# Editing a minibinder against a Bys1 family protein

The target is a Bys1 family protein from Aureobasidium pullulans.

Target sequence: MHFSTFTAASVLALASSTFASKVAVKNNCPQDIFLQITRQDQSHTQQKIASNGGYFSEQLNGQGNSYGITKNQDYYSPNTPKLIWGASDSAGVVYYSLNNVDGNPFNGQSVKLTGNQQSCPAVTSVDGSTKACSNVNDFTLTLC

Starting minibinder: QEEEEKEEIKRIKKKVRKIKTKIEKIIKKLIKNASPKEKKPLYKLEYQLKKFYTAIMAYLNSLQ

The two are predicted to dock like this:
């Protein structure tokens, strides 16, 4: 979004090291959770994030990614409630949403998606709206 | 039957990505030729497309 005149060396250095959002999941809940990451190319991985302060982070790349959260490993089952964090970085802007699919795995528990600047709209209820903020921010999904 | 449904979701995701890309190209072409007053609603349309694409792909990813 912000384009100033760059030297070729400066552009390469910035592209390789500093200007992509970190996305993170912090699990303060008393249960382990499972994180299913799905990419735009349809590849996916799953990993456990431990209870009581477990943490995951990565650099957000491109559009159409999802960070799906469940309390059991059987991710694609219609009997497994899911919290779905959709995330895209497009032209320096991160678009982000939270939705429930097949139920709410965090009913009665706190869910917050925030950018590290207060100017980024927070998601404090799972309402399916998509918000946007500059990719100079990092984004954290905090559970419980 | 489950394998057929999973393959259908994969095809739907590819179609959604292709359609979104085509619409983005049309919007960018319109923006390039637009007056300053005409650009504002076109930028808004581009913004809405990116929002919808983000949400739709997150949902489809939950299905397979």
């Amino acid at each position: 979004m912000h384009f100033s005149t760059f030297t070729a060396a400066s552009v390469l250095a910035l592209a390789s090291s500093t200007f992509a959002s970190k996305v993170a999941v912090k699990n303060n809940c008393p249960q382990d959770i499972f994180l299913q990451i799905t990419r735009q190319d349809q590849s996916h991985t799953q990993q456990k994030i431990a209870s009581n302060g477990g943490y995951f982070s990565e650099q957000l790349n491109g559009q159409g990614n999802s960070y799906g959260i469940t309390k059991n490993q059987d991710y694609y089952s219609p009997n497994t409630p899911k919290l779905i964090w959709g995330a895209s970085d497009s032209a320096g802007v991160v678009y982000y949403s939270l939705n429930n699919v097949d139920g709410n795995p965090f009913n009665g528990q706190s869910v917050k998606l925030t950018g590290n600047q207060q100017s980024c709209p927070a998601v404090t209820s799972v309402d399916g709206s998509t918000k946007a903020c500059s990719n100079v921010n990092d984004f954290t999904l905090t559970l419980c | 039957q489950e394998e057929e449904e999973k393959e259908e979701i994969k095809r739907i995701k590819k179609k959604v990505r292709k359609i979104k890309t085509k619409i983005e190209k049309i919007i960018k072409k319109l923006i390039k030729n637009a007056s300053p007053k005409e650009k504002k609603p076109l930028y808004k349309l581009e913004y809405q497309l990116k929002k919808f694409y983000t949400a739709i792909m997150a949902y489809l990813n939950s299905l397979q």

All structures and binding changes described here are computed predictions, not laboratory measurements.

## The two helices and the binder's tail

The first variant carries p.Arg17Met, in the binder's first helix, where the arginine rests against target Gln40. It is predicted to bind worse than the starting design, which remains the parent, the design that receives the next edits. Met17 still meets Gln40, so the contacts do not explain the drop, though a charged side chain may suit these polar surroundings better.

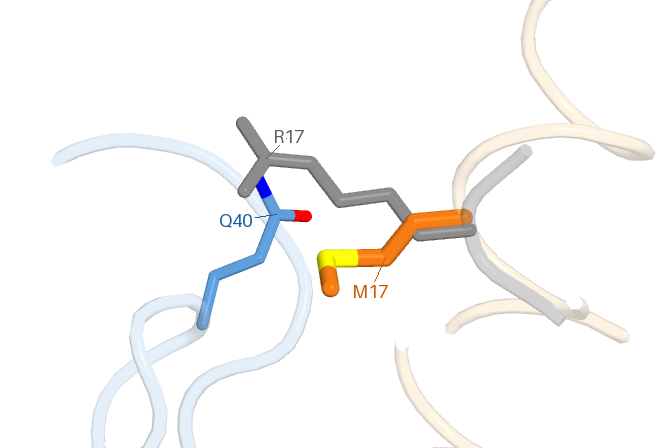
The p.Arg17Met edit beside target Gln40, with the old side chain gray, the new one orange and target residues blue. In every panel, a dashed line is a polar contact in that particular model; some don't hold up in repeat predictions, and the text doesn't count them.

Next comes p.Lys10Tyr/p.Lys51Gln/p.Leu63Met. Lys10, in the first helix, has no stable target partner. In the second helix, Lys51 lies against target Tyr95 and Thr130 and hydrogen bonds to the Thr130 backbone, while Leu63 grazes target Tyr76. The variant ranks far lower and cannot be placed reliably on the target. Losing the lysine's contacts at 51 is a plausible cause, but the edits are not separated.

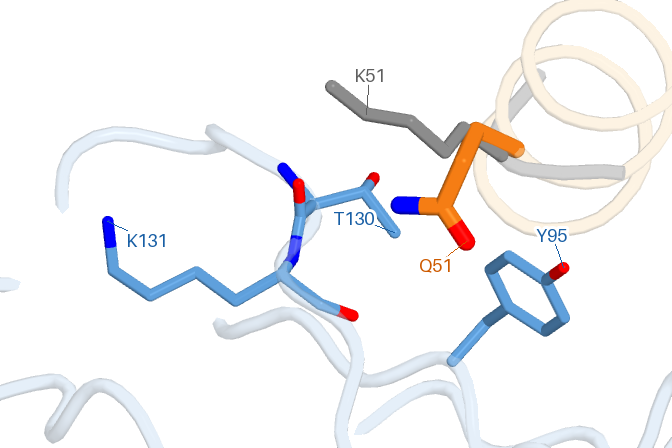
The p.Lys51Gln edit, overlaid on the parent's pose, near target Tyr95 and Thr130.

In p.Arg17His/p.Tyr53Phe/p.Met57Arg, the replaced residues touch target Gln40, Gln63 and Gly64, respectively. Predicted binding is much weaker, and no dependable bound structure emerges. Glycine has no side chain, so binder Met57 lies against the target's backbone, where an arginine's charge may be hard to accommodate. The other edits could also contribute.

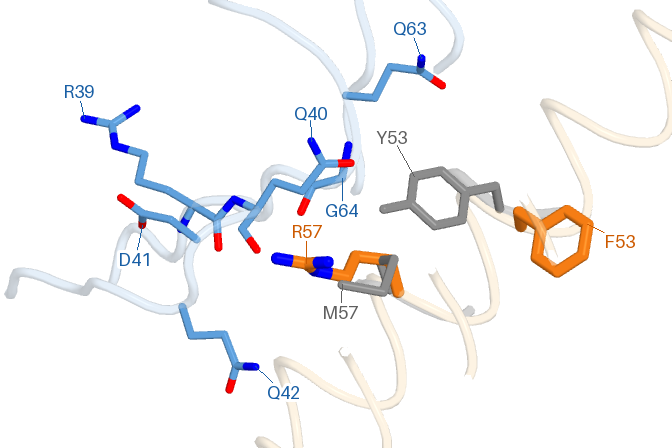
The p.Met57Arg and p.Tyr53Phe edits, overlaid on the parent's pose, near target Gln40, Gln63 and Gly64.

The single edit p.Tyr47Phe removes the hydroxyl from a second-helix ring that sits against target Tyr95 and Ala132. Predicted affinity is essentially unchanged, and the parent stays. Phe47 keeps both partners, suggesting that the ring provides the packing and the hydroxyl adds little.

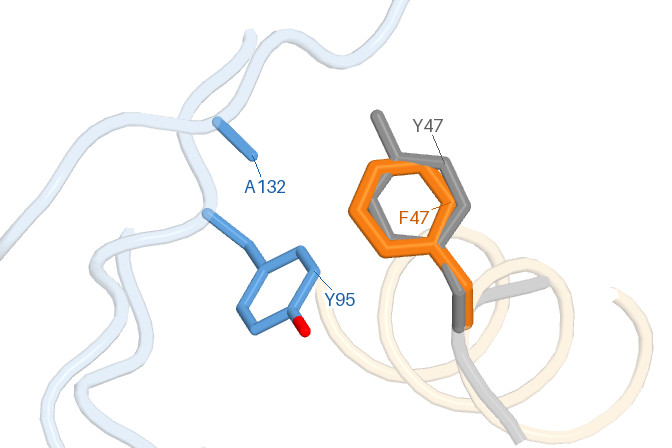
The p.Tyr47Phe edit beside target Tyr95 and Ala132.

At the binder's tail, p.Gln64Arg replaces a glutamine that only brushes target Gln42 and Tyr76. This variant is predicted to bind better and becomes the parent. Arg64 retains just the faint contact with Tyr76, so the contacts offer no clear reason for the gain.

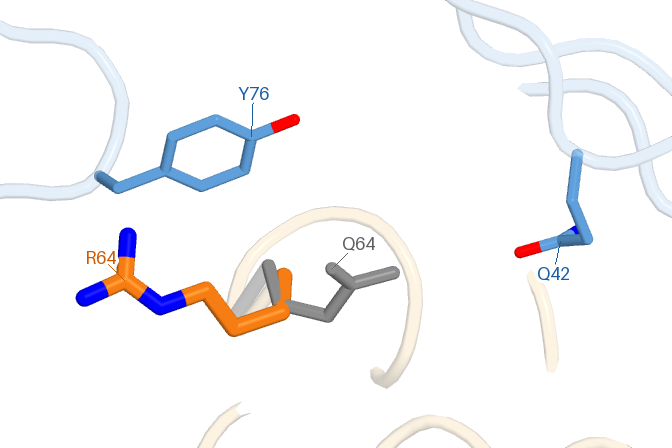
The p.Gln64Arg edit near target Gln42 and Tyr76.

## The second helix along the target's strands

The variant p.Lys51Leu/p.Thr54Ile/p.Leu63Val again alters Lys51, on target Tyr95 and Thr130, and Leu63, near target Tyr76. Binder Thr54 nestles against target Gly86, Ala87, Ser88, Tyr95 and Thr130, and hydrogen bonds to Ser88. The combination is computed to be strongly unfavorable, leaving the binder's placement uncertain. Leucine and isoleucine side chains cannot replace the hydrogen bonds made at 51 and 54, which may account for part of the loss.

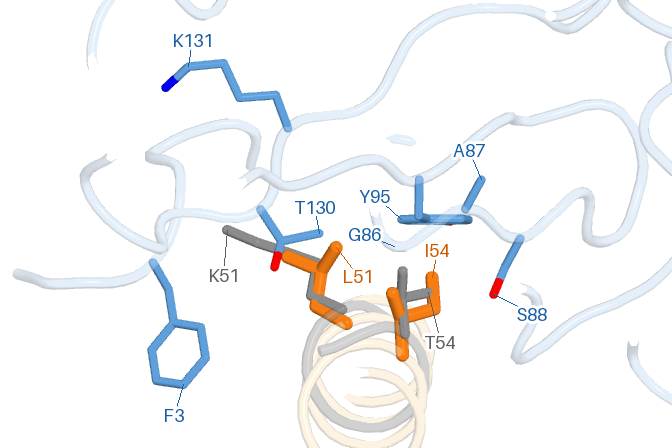
The p.Thr54Ile and p.Lys51Leu edits, overlaid on the parent's pose, near target Ser88, Tyr95 and Thr130.

With p.Lys13Ala/p.Thr54Trp/p.Ala58Val, the threonine bonded to target Ser88 changes along with Lys13, which touches and hydrogen bonds to target Gln42, and Ala58, which skims target Ser66, Ile84 and Gly86. Predicted affinity is far lower, with no trustworthy pose. Positions 54 and 58 are a helical turn apart and both face the strands, so enlarging them could hold the helix away from the target. Alanine also cannot supply the bond to Gln42.

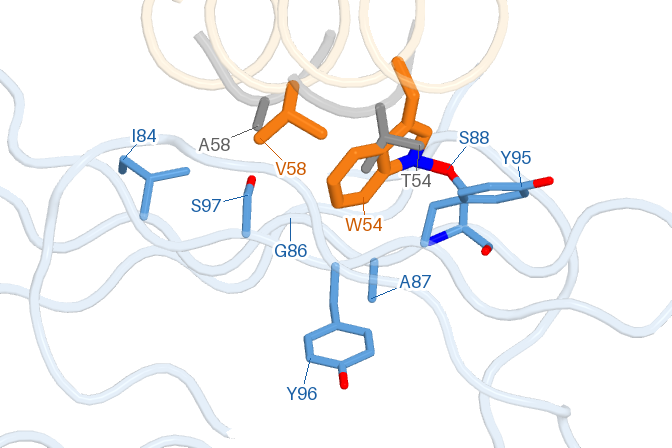
The p.Thr54Trp and p.Ala58Val edits near target Ile84, Gly86, Ser88 and Tyr95.

In p.Ala55Asn/p.Ser62Ala/p.Arg64Ala, the outgoing Ala55 only just reaches target Ser97 and Thr130, Ser62 rests on target Ile84, and Arg64 grazes target Tyr76. The variant ranks higher and becomes the parent, carrying all three edits forward.

Asn55 now hydrogen bonds to target Ser97, Asn99 and the backbone of Gly128. Ala62 sits against target Ile84 and Val101, Ala64 still brushes Tyr76, and binder Thr54 loses its contact with target Thr130. An amide can both donate and accept hydrogen bonds, which probably suits the polar patch at 55, while a methyl group matches the nonpolar neighbors of 62. Either could help, but no edit can be credited alone.

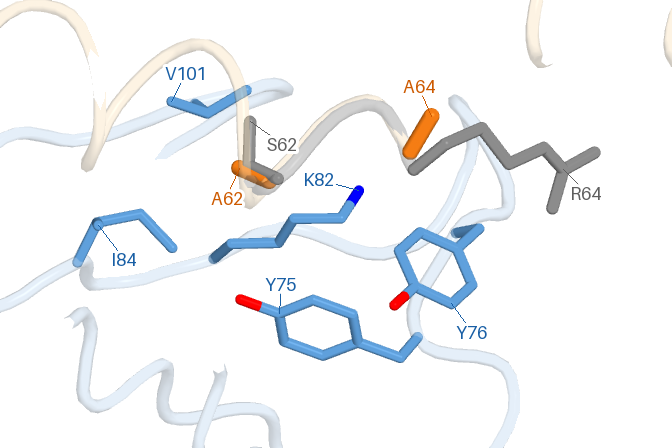
The p.Ser62Ala and p.Arg64Ala edits near target Tyr76, Ile84 and Val101.

The edits p.Lys6Phe/p.Tyr47Phe/p.Phe52Ala involve Lys6, which leans on target Tyr76 in this parent, Tyr47, on target Tyr95 and Ala132, and Phe52, which has no consistent target contact. Predicted binding is much weaker. Phe6 and Phe47 keep the old partners and Ala52 gains none, so the contacts leave the result unexplained. Since p.Tyr47Phe alone is neutral in the starting design, suspicion falls on the other edits. Phe52 might support the binder's own fold, or the charge at 6 might matter.

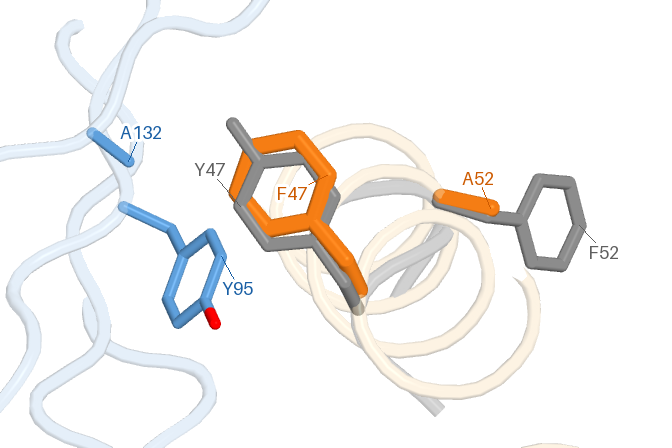
The p.Tyr47Phe and p.Phe52Ala edits, with target Tyr95 and Ala132.

## The first helix and the target's loops

The edit p.Lys20Phe puts an aromatic ring in place of a lysine that hydrogen bonds to target Gln63. The variant ranks about level with the parent and is not adopted. Phe20 lies against Gln63, binder Glu24 picks up a hydrogen bond to that same residue, and binder Arg17 gains contact with target Gln42. These adjustments may offset the lost bond.

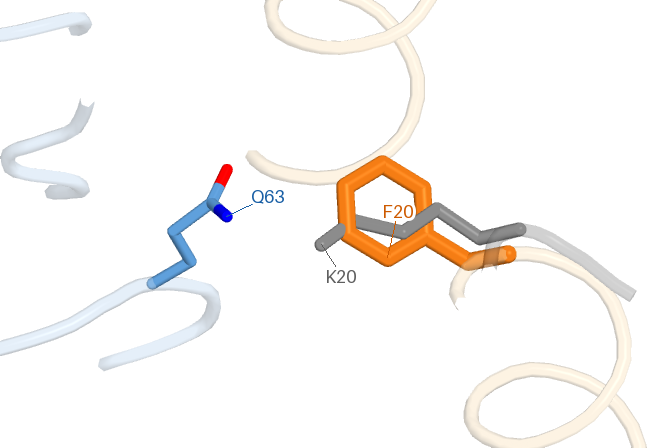
The p.Lys20Phe edit beside target Gln63.

All of p.Lys6Leu/p.Arg17His/p.Glu24Arg falls in the first helix. Lys6 rests on target Tyr76, Arg17 lightly touches target Gln40 and Asp41, and Glu24 grazes target Gln63. The variant is predicted to bind worse. None of the new residues holds a steady contact with the target, suggesting that these modest peripheral interactions are useful collectively.

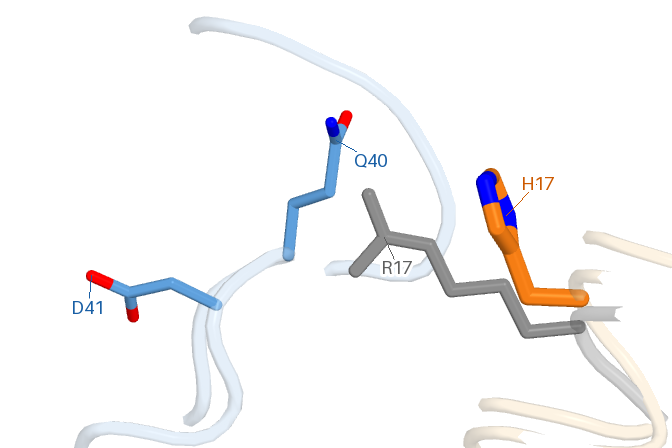
The p.Arg17His edit near target Gln40 and Asp41.

## The target's surface from Val101 to Tyr95

Near the end of the second helix, p.Leu63Asn replaces a leucine in slight contact with target Tyr76 and Val101. This lone edit is computed to be strongly unfavorable. Asn63 still brushes Tyr76 but no longer reaches Val101, a small change for so large an effect. Leucine favors helices and nonpolar packing much more than asparagine does, so it may be stabilizing this end of the binder.

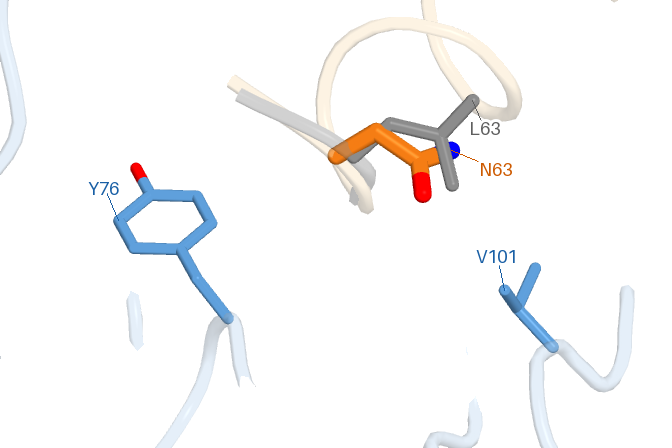
The p.Leu63Asn edit near target Tyr76 and Val101.

The variant p.Tyr53Leu/p.Thr54Phe/p.Tyr59Phe changes Tyr53, on target Gln63, Thr54, on target Gly86 through Ser88 and Tyr95, and Tyr59, on target Val101. It ranks far below the parent. Phe54 reaches additional target residues, Tyr96, Ser97 and Thr130, but lacks the hydrogen bond to Ser88. Leu53 loses steady contact, Phe59 only skims Val101, and binder Lys50 and Met57 let go of target Ser90 and Gly64, respectively. A bulky ring at 54 may gain its own contacts at the expense of the rest of the helix, although its effect is not isolated.

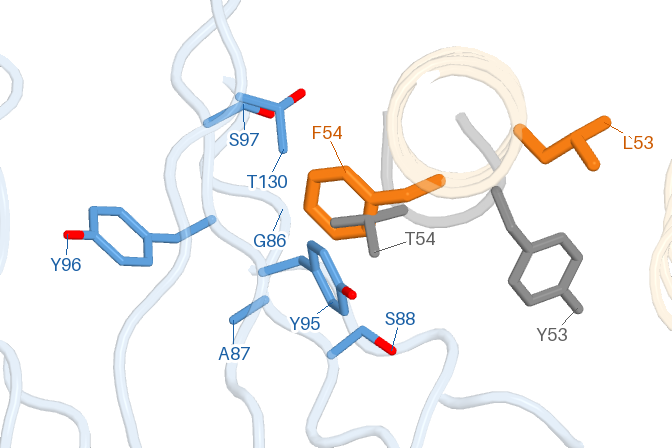
The p.Thr54Phe and p.Tyr53Leu edits, with target Gly86, Ser88, Tyr95 and Ser97.

In p.Lys13Asn/p.Tyr47Ala/p.Lys51Ala, the original Lys13 bonds to target Gln42, while Tyr47 and Lys51 share target Tyr95 and reach target Ala132 and Thr130, respectively. Predicted affinity is much lower, and the complex has no reliable arrangement. The alanines probably remove much of the packing around Tyr95, and the shorter residue at 13 may add to the loss.

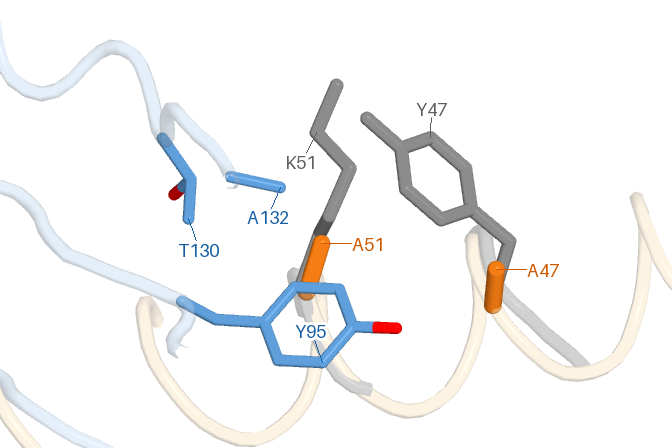
The p.Tyr47Ala and p.Lys51Ala edits, overlaid on the parent's pose, near target Tyr95, Thr130 and Ala132.

The edit p.Lys51Ser changes only the lysine lying against target Tyr95 and Thr130. The variant is predicted to bind far worse. Ser51 keeps Thr130 but loses Tyr95, and a new hydrogen bond from binder Asn55 to Thr130 does not compensate. Lysine's long hydrocarbon stem probably matters for reaching the aromatic ring, though its charge may count too. This loss could also contribute to the earlier results involving position 51.

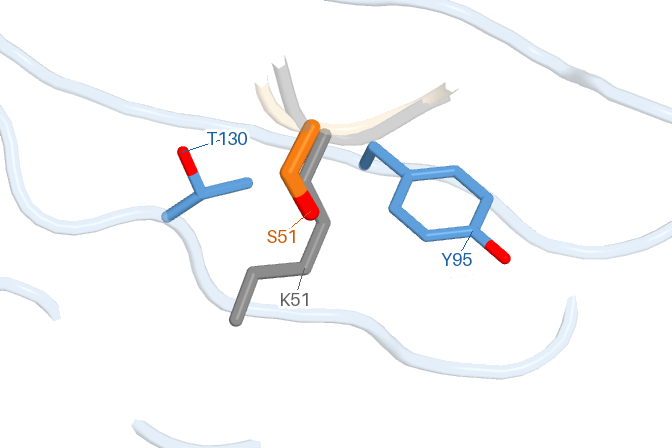
The p.Lys51Ser edit beside target Tyr95 and Thr130.

With p.Lys20Gln/p.Ala58Lys/p.Ala64Ile, the affected contacts are the Lys20 hydrogen bond to target Gln63, the light touch of Ala58 on target Ser66, Ile84 and Gly86, and that of Ala64 on target Tyr76. Predicted binding is far weaker, without a credible pose. Like the variant containing Val58, this one enlarges a small residue facing the strands. Crowding would explain both results, but each variant has other edits.

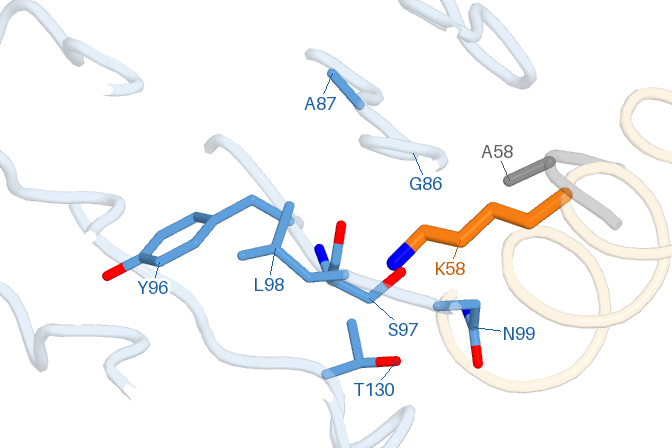
The p.Ala58Lys edit, overlaid on the parent's pose, near target Gly86, Ser97 and Asn99.

The variant p.Lys20Glu/p.Lys51His/p.Tyr59Gln replaces Lys20, bonded to target Gln63, Lys51, on target Tyr95 and Thr130, and Tyr59, on target Val101. It ranks much lower, and the parent stands. Glu20 only grazes Gln63, which now bonds to binder Lys50, and Gln59 meets target Asn99 instead of Val101. His51, like Ser51, keeps Thr130 but loses Tyr95, again suggesting that this contact matters, though the other edits may share responsibility.

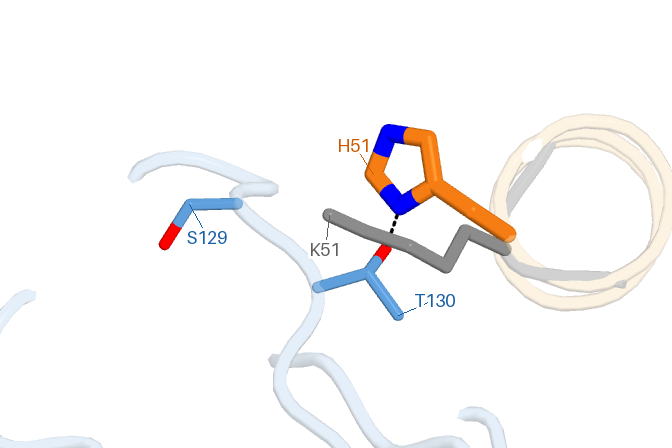
The p.Lys51His edit near target Ser129 and Thr130, with the parent overlaid on the variant's pose.

## The whole interface

The highest-ranking design overall differs from the start by p.Ala55Asn/p.Ser62Ala/p.Gln64Ala. It is predicted to bind better than the starting design, and its interface is modelled with confidence.

Final minibinder: QEEEEKEEIKRIKKKVRKIKTKIEKIIKKLIKNASPKEKKPLYKLEYQLKKFYTNIMAYLNALA

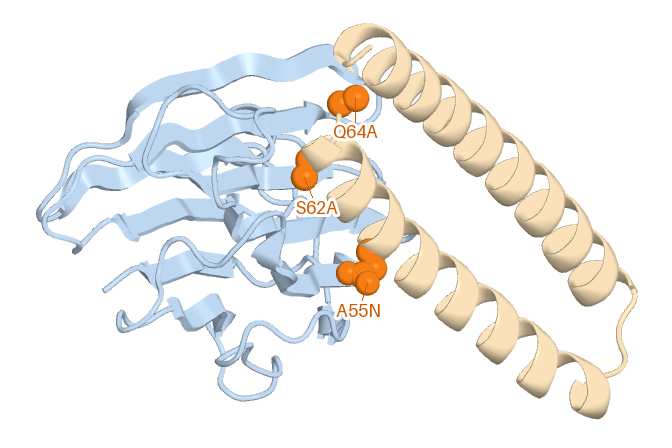
The final complex, with the target pale blue, the binder pale orange and side chains that differ from the start as orange spheres.

The predictions favor a second helix lying close along the target's strands. Around target Tyr95, they favor an aromatic ring at binder position 47, either tyrosine or phenylalanine, and a long lysine at 51. Further along, the preferred design has a compact threonine at 54 bonded to target Ser88, an asparagine at 55 bonded to target Ser97, Asn99 and Gly128, and small alanines at 58 and 62 near target Ile84. Support for these last positions comes only from combined edits.

Binder Tyr53, Met57 and Tyr59 add packing with large side chains. Lys50 bonds to target Ser90, and Asn61 to target Gly64 and Ser66, though neither binder residue is tested by an edit. The first helix contributes long polar side chains at 6, 13, 17 and 20, with phenylalanine tolerated at 20.

The predictions argue against shortening binder Lys51, putting methionine at 17 or replacing Leu63 with asparagine. Less directly, they disfavor extra bulk at 54 or 58, and they counsel care with nonpolar residues such as Phe52, which may support the binder without steadily touching the target.